# Nanobody variants against a YopX protein domain-containing protein

Target, a YopX protein domain-containing protein: MNLIYPINFVGHDEWMESGYEPKLAHGDVITRDGEVLGNWRVVDYDHEDEYSSGQFEFLLDGESVVKFAEGFAMLDVRTSRGLALSNLTRTIREWHENE

Starting nanobody, numbered sequentially: EVQLLESGGGLVQPGGSLRLSCAASGFTFKKYYMSWVRQAPGKGPEWVSGISSNGDTTYYADSVQGRFTISRDNSKNTLYLQMNSLRAEDTAVYYCARGAYPFGFGGEYSYYFASRGQGTLVTVSS

Computed backbone of the complex, before any changes:
Amino acid sequence: MNLIYPINFVGHDEWMESGYEPKLAHGDVITRDGEVLGNWRVVDYDHEDEYSSGQFEFLLDGESVVKFAEGFAMLDVRTSRGLALSNLTRTIREWHENE
Amino acid sequence: EVQLLESGGGLVQPGGSLRLSCAASGFTFKKYYMSWVRQAPGKGPEWVSGISSNGDTTYYADSVQGRFTISRDNSKNTLYLQMNSLRAEDTAVYYCARGAYPFGFGGEYSYYFASRGQGTLVTVSS
């Protein structure tokens, strides 16, 4: 399957803007045309600690087994959390493109 | 073929309410993030609201937050928009769309949607 458009984590910006509220630490992972590939979530973090470690996880739609994960060392640090997000997005895109 | 058919538009006074519906066919509706996008006369499209595939998470533009409610019924392949406290600036053609999630990179937003319906006109006027 050829992916022409980027992979998007729906709700990620809202999660950040809320101060990383745990209730918002999840959402759909979609292709550019809206097809849901699965869901993302962030686990094992303390939203009140700007330097908290944590883990992004990607699960296929309808499954409870984590397919891909990327840990970060510092929650509110772009070169930490943002890199983990970038790496996970690339992994999902490459997996989707090579199916 | 993907088909999206909006309905429920009309003429309403300021402060009034309308409920829009969108009947979807030709694709597996429950697998898609869905949105409402509107286009006012002489203006570009504006993303209004979006909803997760299972309906549990909803998103709204600042201009409609607290007045509009998006919902979906995956058993009926139907997307809804309840619009309350309508204002003149809500006048537009409202489109149901697959995807249409706004992207925010470098301080600019853009929208991509591969499919949308023909739209339903909402006019808010005294």

All structures and outcomes here are computed predictions that have not been tested experimentally.

## Design 1: Y33R

Tyr33, in the binder's CDR1, rests against target Val10 and Ile30 and shares a backbone hydrogen bond with Gly34. With arginine, the design is predicted to bind far worse than the start. No reliable pose emerges, probably because a flexible, charged side chain suits these hydrophobic residues poorly.

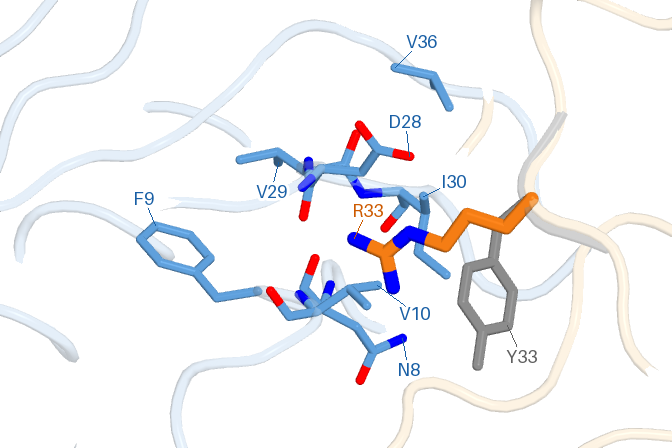
Y33R overlaid on the earlier pose near target Val10 and Ile30, with the old side chain gray, the new one orange and target residues blue. These views use one predicted model apiece and draw its polar contacts as dashes; the description keeps to bonds found in a majority of the models.

## Design 2: Y32N

The binder's neighboring Tyr32 lies against target Gly34 and Glu35. Asparagine is expected to reduce affinity relative to the start. The binder's placement becomes uncertain, which suggests that a small amide cannot cover this loop as a broad ring does.

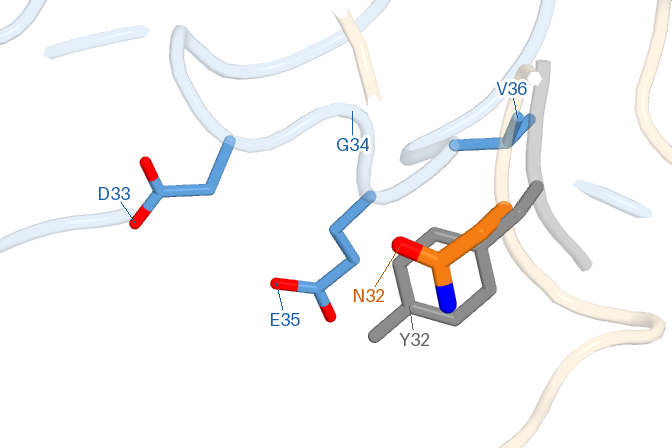
Y32N beside target Gly34 and Glu35.

## Design 3: Y112K

Tyr112, in CDR3, has no consistent contact with the target. The lysine variant is predicted to bind better and becomes the best design so far. Lys112 makes no lasting contact either, but the pose shifts: binder Tyr101 now meets target Asn8 and Ile30, and binder Phe103 meets target Asp13. The benefit looks indirect, perhaps arising from the shape of CDR3.

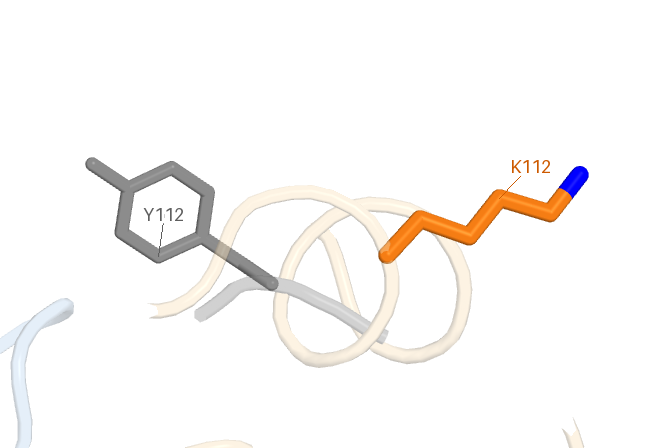
Y112K with the old binder overlaid on the new pose and no target residue close enough to draw.

## Design 4: R98G

Arg98 in CDR3 forms a salt bridge with target Asp33. Changing it to glycine is predicted to be severely damaging, and no convincing complex remains. Losing the charge pair is the likely cause, though glycine may also loosen the loop.

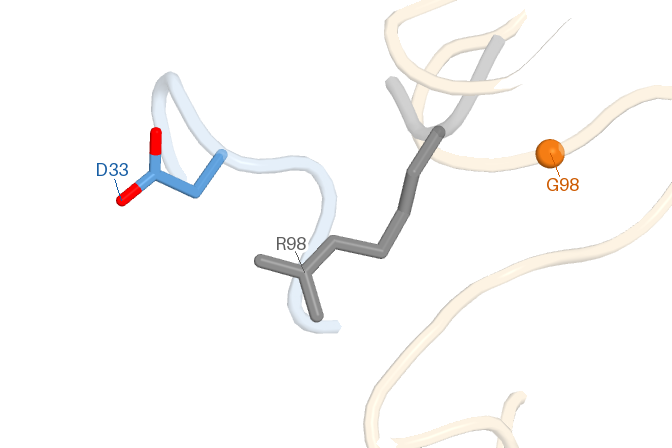
R98G beside target Asp33.

## Design 5: G99P

Binder Gly99 only grazes target Asp33 and Gly34. The proline variant is expected to be a much weaker binder than the best design so far, and it has no dependable pose. Proline adds bulk and restricts the backbone, either of which could disturb the adjacent Arg98.

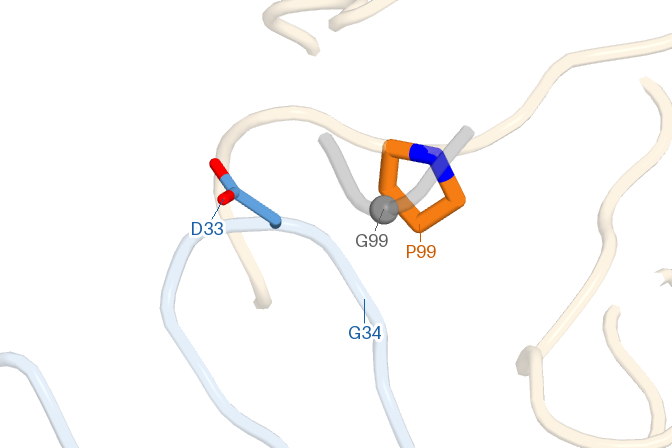
G99P near target Asp33 and Gly34.

## Design 6: Y33E

Glutamate replaces binder Tyr33, the ring covering target Val10 and Ile30. The modelled interface deteriorates sharply, leaving no clear binding mode. Since both charges fare badly, the problem is probably lost hydrophobic packing, whatever the sign of the charge.

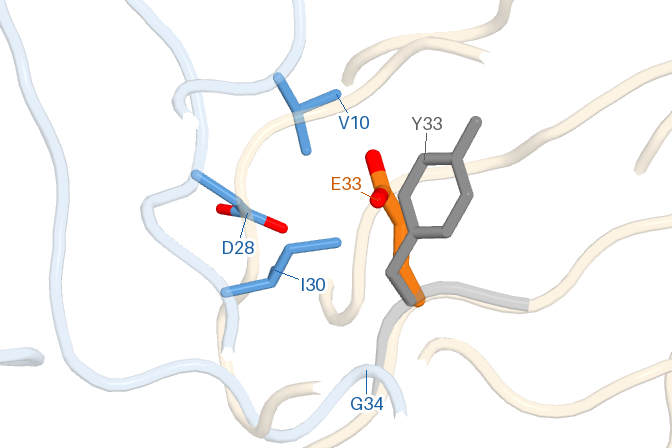
Y33E overlaid on the earlier pose, with target Val10, Asp28 and Ile30.

## Design 7: S110Q

Ser110 in CDR3 brushes target Arg32. Glutamine is predicted to be tolerated without benefit, so serine stays. The longer side chain does settle against that arginine, but the contact apparently adds little.

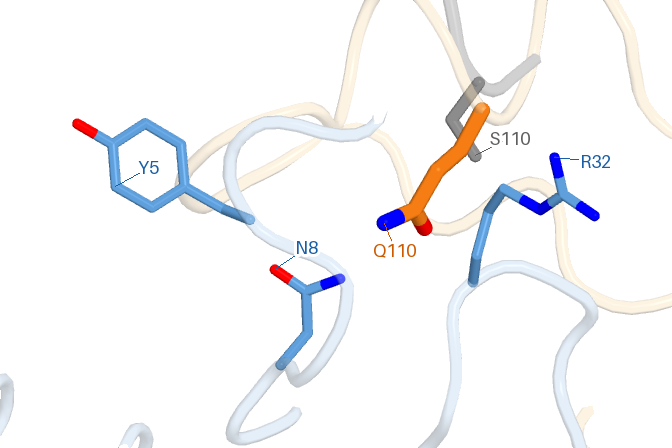
S110Q with target Tyr5, Asn8 and Arg32.

## Design 8: Y32H and F103L

In the best design so far, binder Tyr32 covers target Asp33, Gly34 and Glu35, while binder Phe103 touches target Asp13. With histidine and leucine in their places, the design is predicted to bind far worse. It cannot be placed reliably. Both side chains shrink and may lose packing, but their effects cannot be separated.

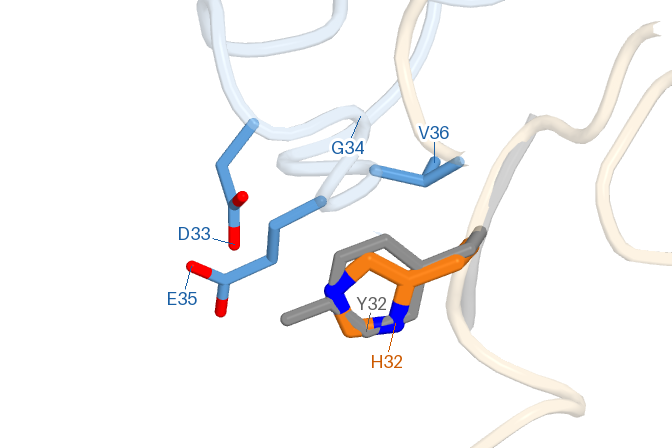
Y32H beside the target loop from Asp33 to Val36.

## Design 9: Y32K

Lysine replaces binder Tyr32 over target Asp33, Gly34 and Glu35. This is expected to reduce affinity greatly, and no trustworthy pose results. Although the loop is acidic, a flat ring seems to serve better here than an opposite charge.

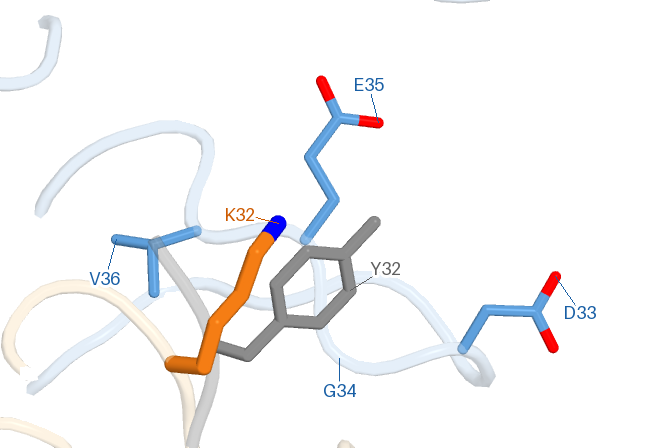
Y32K with target Asp33, Gly34 and Glu35.

## Design 10: Y33F

This change removes the hydroxyl from binder Tyr33, which sits on target Val10 and Ile30. The modelled interface improves, and Phe33 is carried forward with Lys112.

The ring keeps both contacts, and the backbone bond to target Gly34 survives. Binder Tyr101 leaves target Ile30 but hydrogen bonds to Glu14. Further hydrogen bonds join binder Phe103's backbone to target Asn8, and binder Ser110 to target Arg32's backbone. A purely nonpolar ring plausibly fits this hydrophobic patch better.

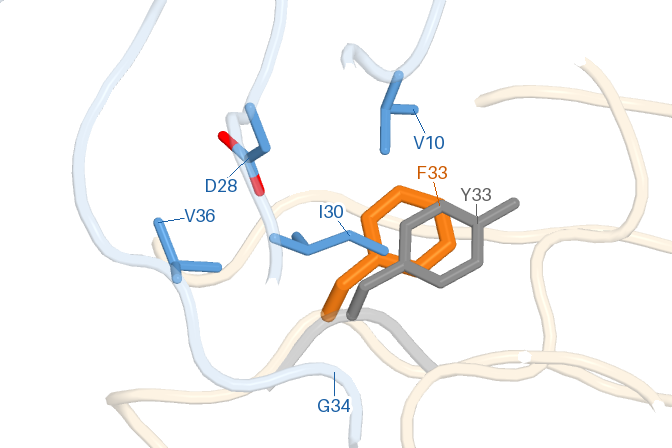
Y33F with target Val10, Ile30 and Gly34.

## Design 11: F33Q and Y59M

Binder Phe33 contacts target Val10 and Ile30, and Tyr59 in CDR2 contacts target Val10 and Gly11. Swapping in glutamine and methionine is predicted to be very damaging. The pose becomes unreliable, possibly because Val10 loses two aromatic partners at once, though neither change is tested alone.

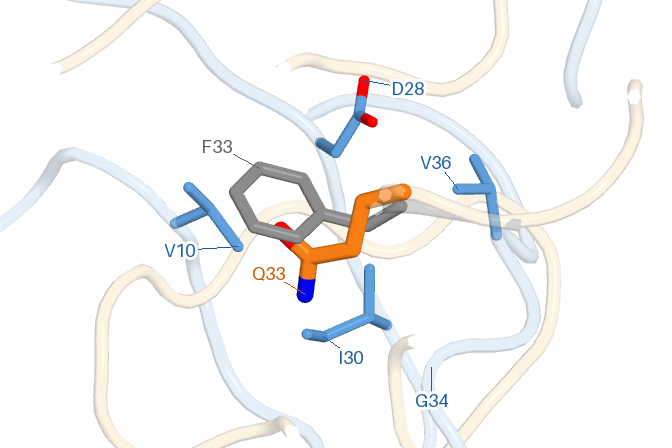
F33Q overlaid on the earlier pose near target Val10 and Ile30.

## Design 12: K31N and F113G

Lys31 in CDR1 bonds backbone to backbone with target Val36, while Phe113 in CDR3 lightly touches target Leu3 and Arg32. Predicted binding is essentially unchanged, and neither change is kept. Asn31 preserves the hydrogen bond, which needs no particular side chain. Gly113 makes no steady contact, suggesting that the ring contributed little.

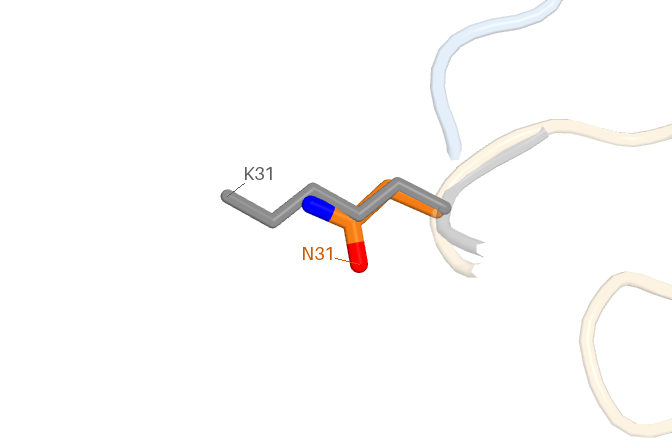
K31N, with no target residue near enough to draw.

## Design 13: G55T and Y101M

Gly55 in CDR2 has no stable target contact. Binder Tyr101 leans on target Asn8 and Val10 and hydrogen bonds to Glu14 and the Gly11 backbone. Together, the changes are expected to enhance affinity, and both join the best design so far.

Neither Thr55 nor Met101 engages the target steadily. Instead the pose shifts, and binder Ser52 and Tyr59 hydrogen bond to target Asp28, with Tyr59 reaching both its side chain and its backbone. Tyr59 leaves target Gly11, and the backbones of binder Ser53 and Gly104 lose their bonds to target Asp28 and Asp13, respectively. The new arrangement around Asp28 may explain the gain, which cannot be assigned to either change.

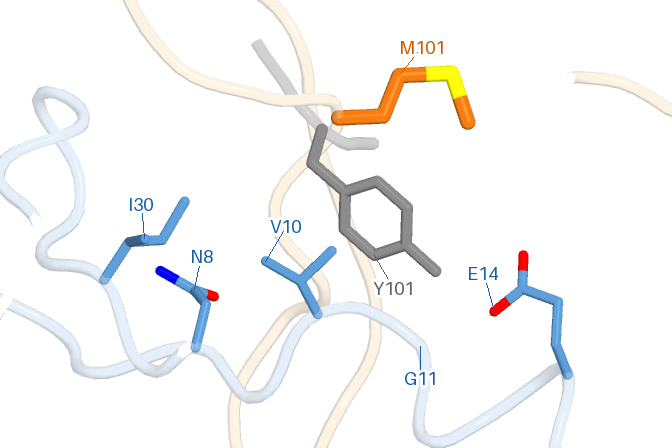
Y101M with target Asn8, Val10, Gly11 and Glu14.

## Design 14: F33N

Binder Phe33 now lies against target Asp28 as well as Val10 and Ile30. Asparagine here is expected to give a far weaker binder. No credible pose is found, presumably because a short polar side chain leaves the hydrophobic patch uncovered.

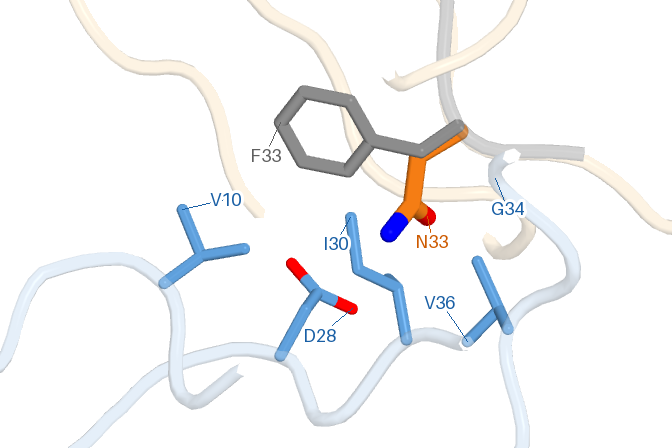
F33N overlaid on the earlier pose, with target Val10, Asp28 and Ile30.

## Design 15: G107N

Gly107 in CDR3 has no regular partner on the target. Asparagine is predicted to be neutral and is not retained. In a shifted pose, Asn107 skims target Ile4 and binder Phe103 reaches target Glu14, contacts that seem too peripheral to matter.

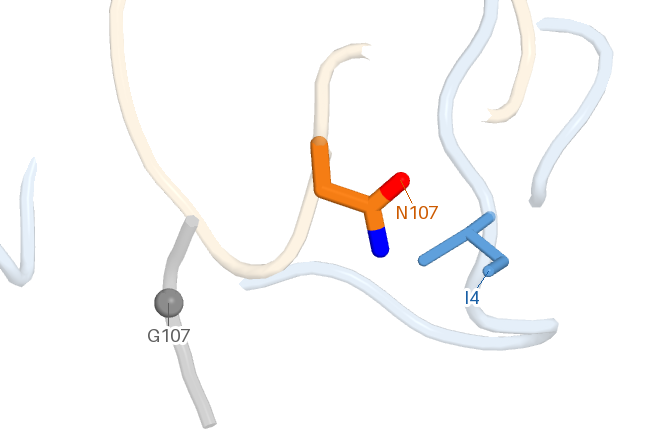
G107N near target Ile4, with the old binder overlaid on the new pose.

## Design 16: F33S and S52P

Binder Phe33 covers target Val10, Asp28 and Ile30, and binder Ser52 hydrogen bonds to that same aspartate. With serine and proline, the modelled interface deteriorates severely and the pose is uncertain. Losing the ring could suffice, judging by other changes at position 33, but proline also removes a bonding hydroxyl and may distort CDR2.

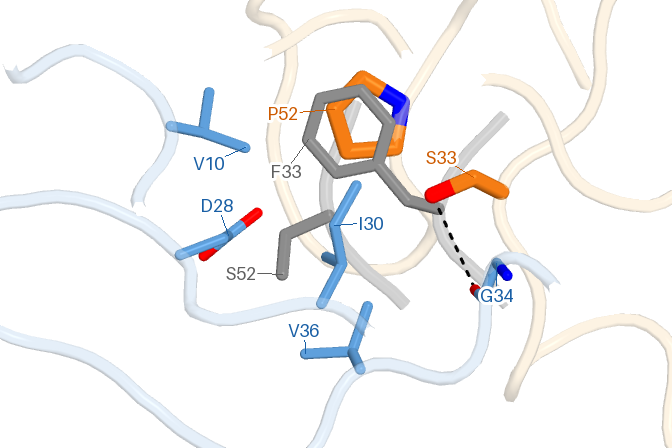
F33S and S52P with target Val10, Asp28 and Ile30.

## Design 17: F103K and G107K

Two lysines enter CDR3, replacing Phe103, which touches target Asp13, and Gly107, which lacks a steady contact. The pair is predicted to bind about as well as the best design so far and is not kept. The pose shifts, Lys103 forms a salt bridge with target Glu17, and Lys107 stays free. The charge pair may offset the lost ring contact.

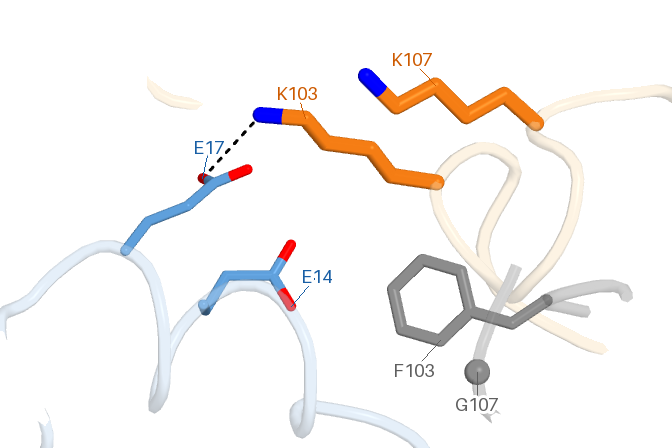
F103K and G107K near target Glu14 and Glu17, with the old binder overlaid on the new pose.

## Design 18: F33Y and K112D

Binder Phe33, on target Val10, Asp28 and Ile30, regains its hydroxyl, while Lys112, with no stable contact, becomes aspartate. The design is predicted to bind worse.

In the shifted pose, Tyr33 keeps target Val10, Ile30 and the Gly34 bond but loses Asp28. Binder Met101 and Phe105 pick up target Asn8 and Leu85, respectively. The hydroxyl may fit less well, or added negative charge may be unwelcome near this acidic target, but the design cannot distinguish the two.

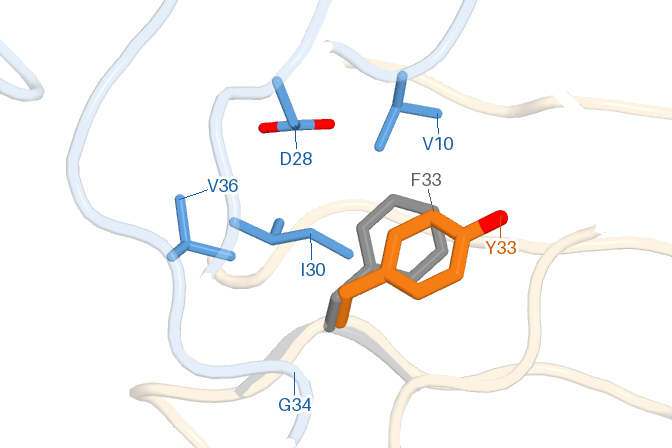
F33Y with target Val10, Asp28 and Ile30.

## Design 19: Y32F

Binder Tyr32, lying along target Asp33, Gly34 and Glu35, loses its hydroxyl. The change is predicted to be tolerated with no gain, so tyrosine stays. Phe32 makes the same contacts, which points to the ring as the useful part.

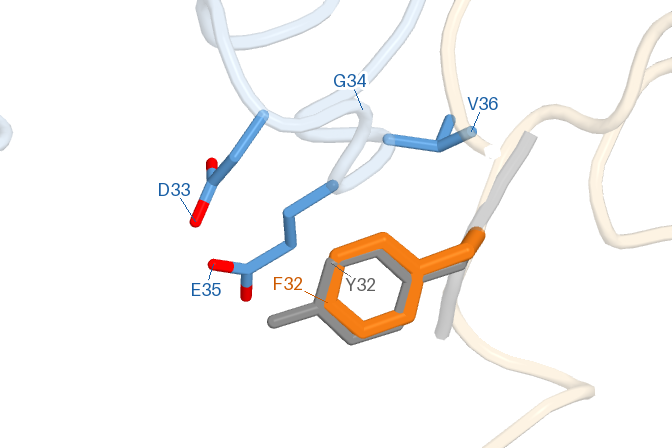
Y32F with target Asp33, Gly34 and Glu35.

## The best design and what the target favors

Design 13 is the best overall, carrying Y33F, G55T, Y101M and Y112K. It is predicted to bind far better than the start, with moderate confidence in the modelled interface.

Its sequence: EVQLLESGGGLVQPGGSLRLSCAASGFTFKKYFMSWVRQAPGKGPEWVSGISSNTDTTYYADSVQGRFTISRDNSKNTLYLQMNSLRAEDTAVYYCARGAMPFGFGGEYSYKFASRGQGTLVTVSS

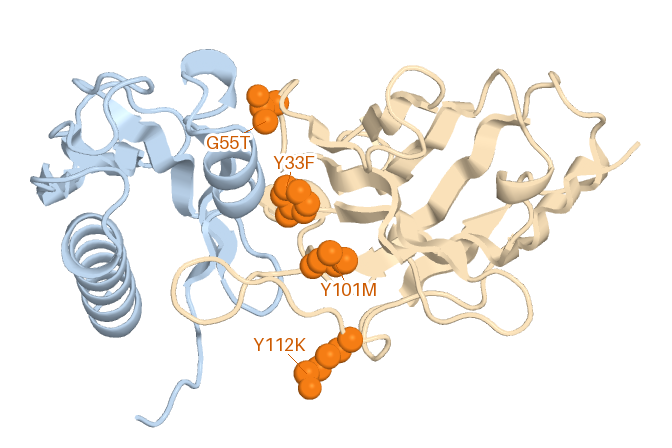
The final complex, with the target pale blue, the binder pale orange and side chains that differ from the start as orange spheres.

The predictions favor two aromatic rings in CDR1: phenylalanine at 33 over target Val10 and Ile30, and tyrosine or phenylalanine at 32 along the target's Asp33 to Glu35 loop. Binder positions 31 and 33 add backbone bonds to target Val36 and Gly34. The favored interface also pairs binder Arg98 with target Asp33, keeps glycine at 99, and offers target Asp28 the hydroxyls of binder Ser52 and Tyr59.

Binder positions 103, 107, 110 and 113 appear more forgiving, and lysine at 112 seems to help without a direct contact. The predictions argue against charged or small polar side chains at binder positions 32 and 33, against removing Arg98, and against proline at 99.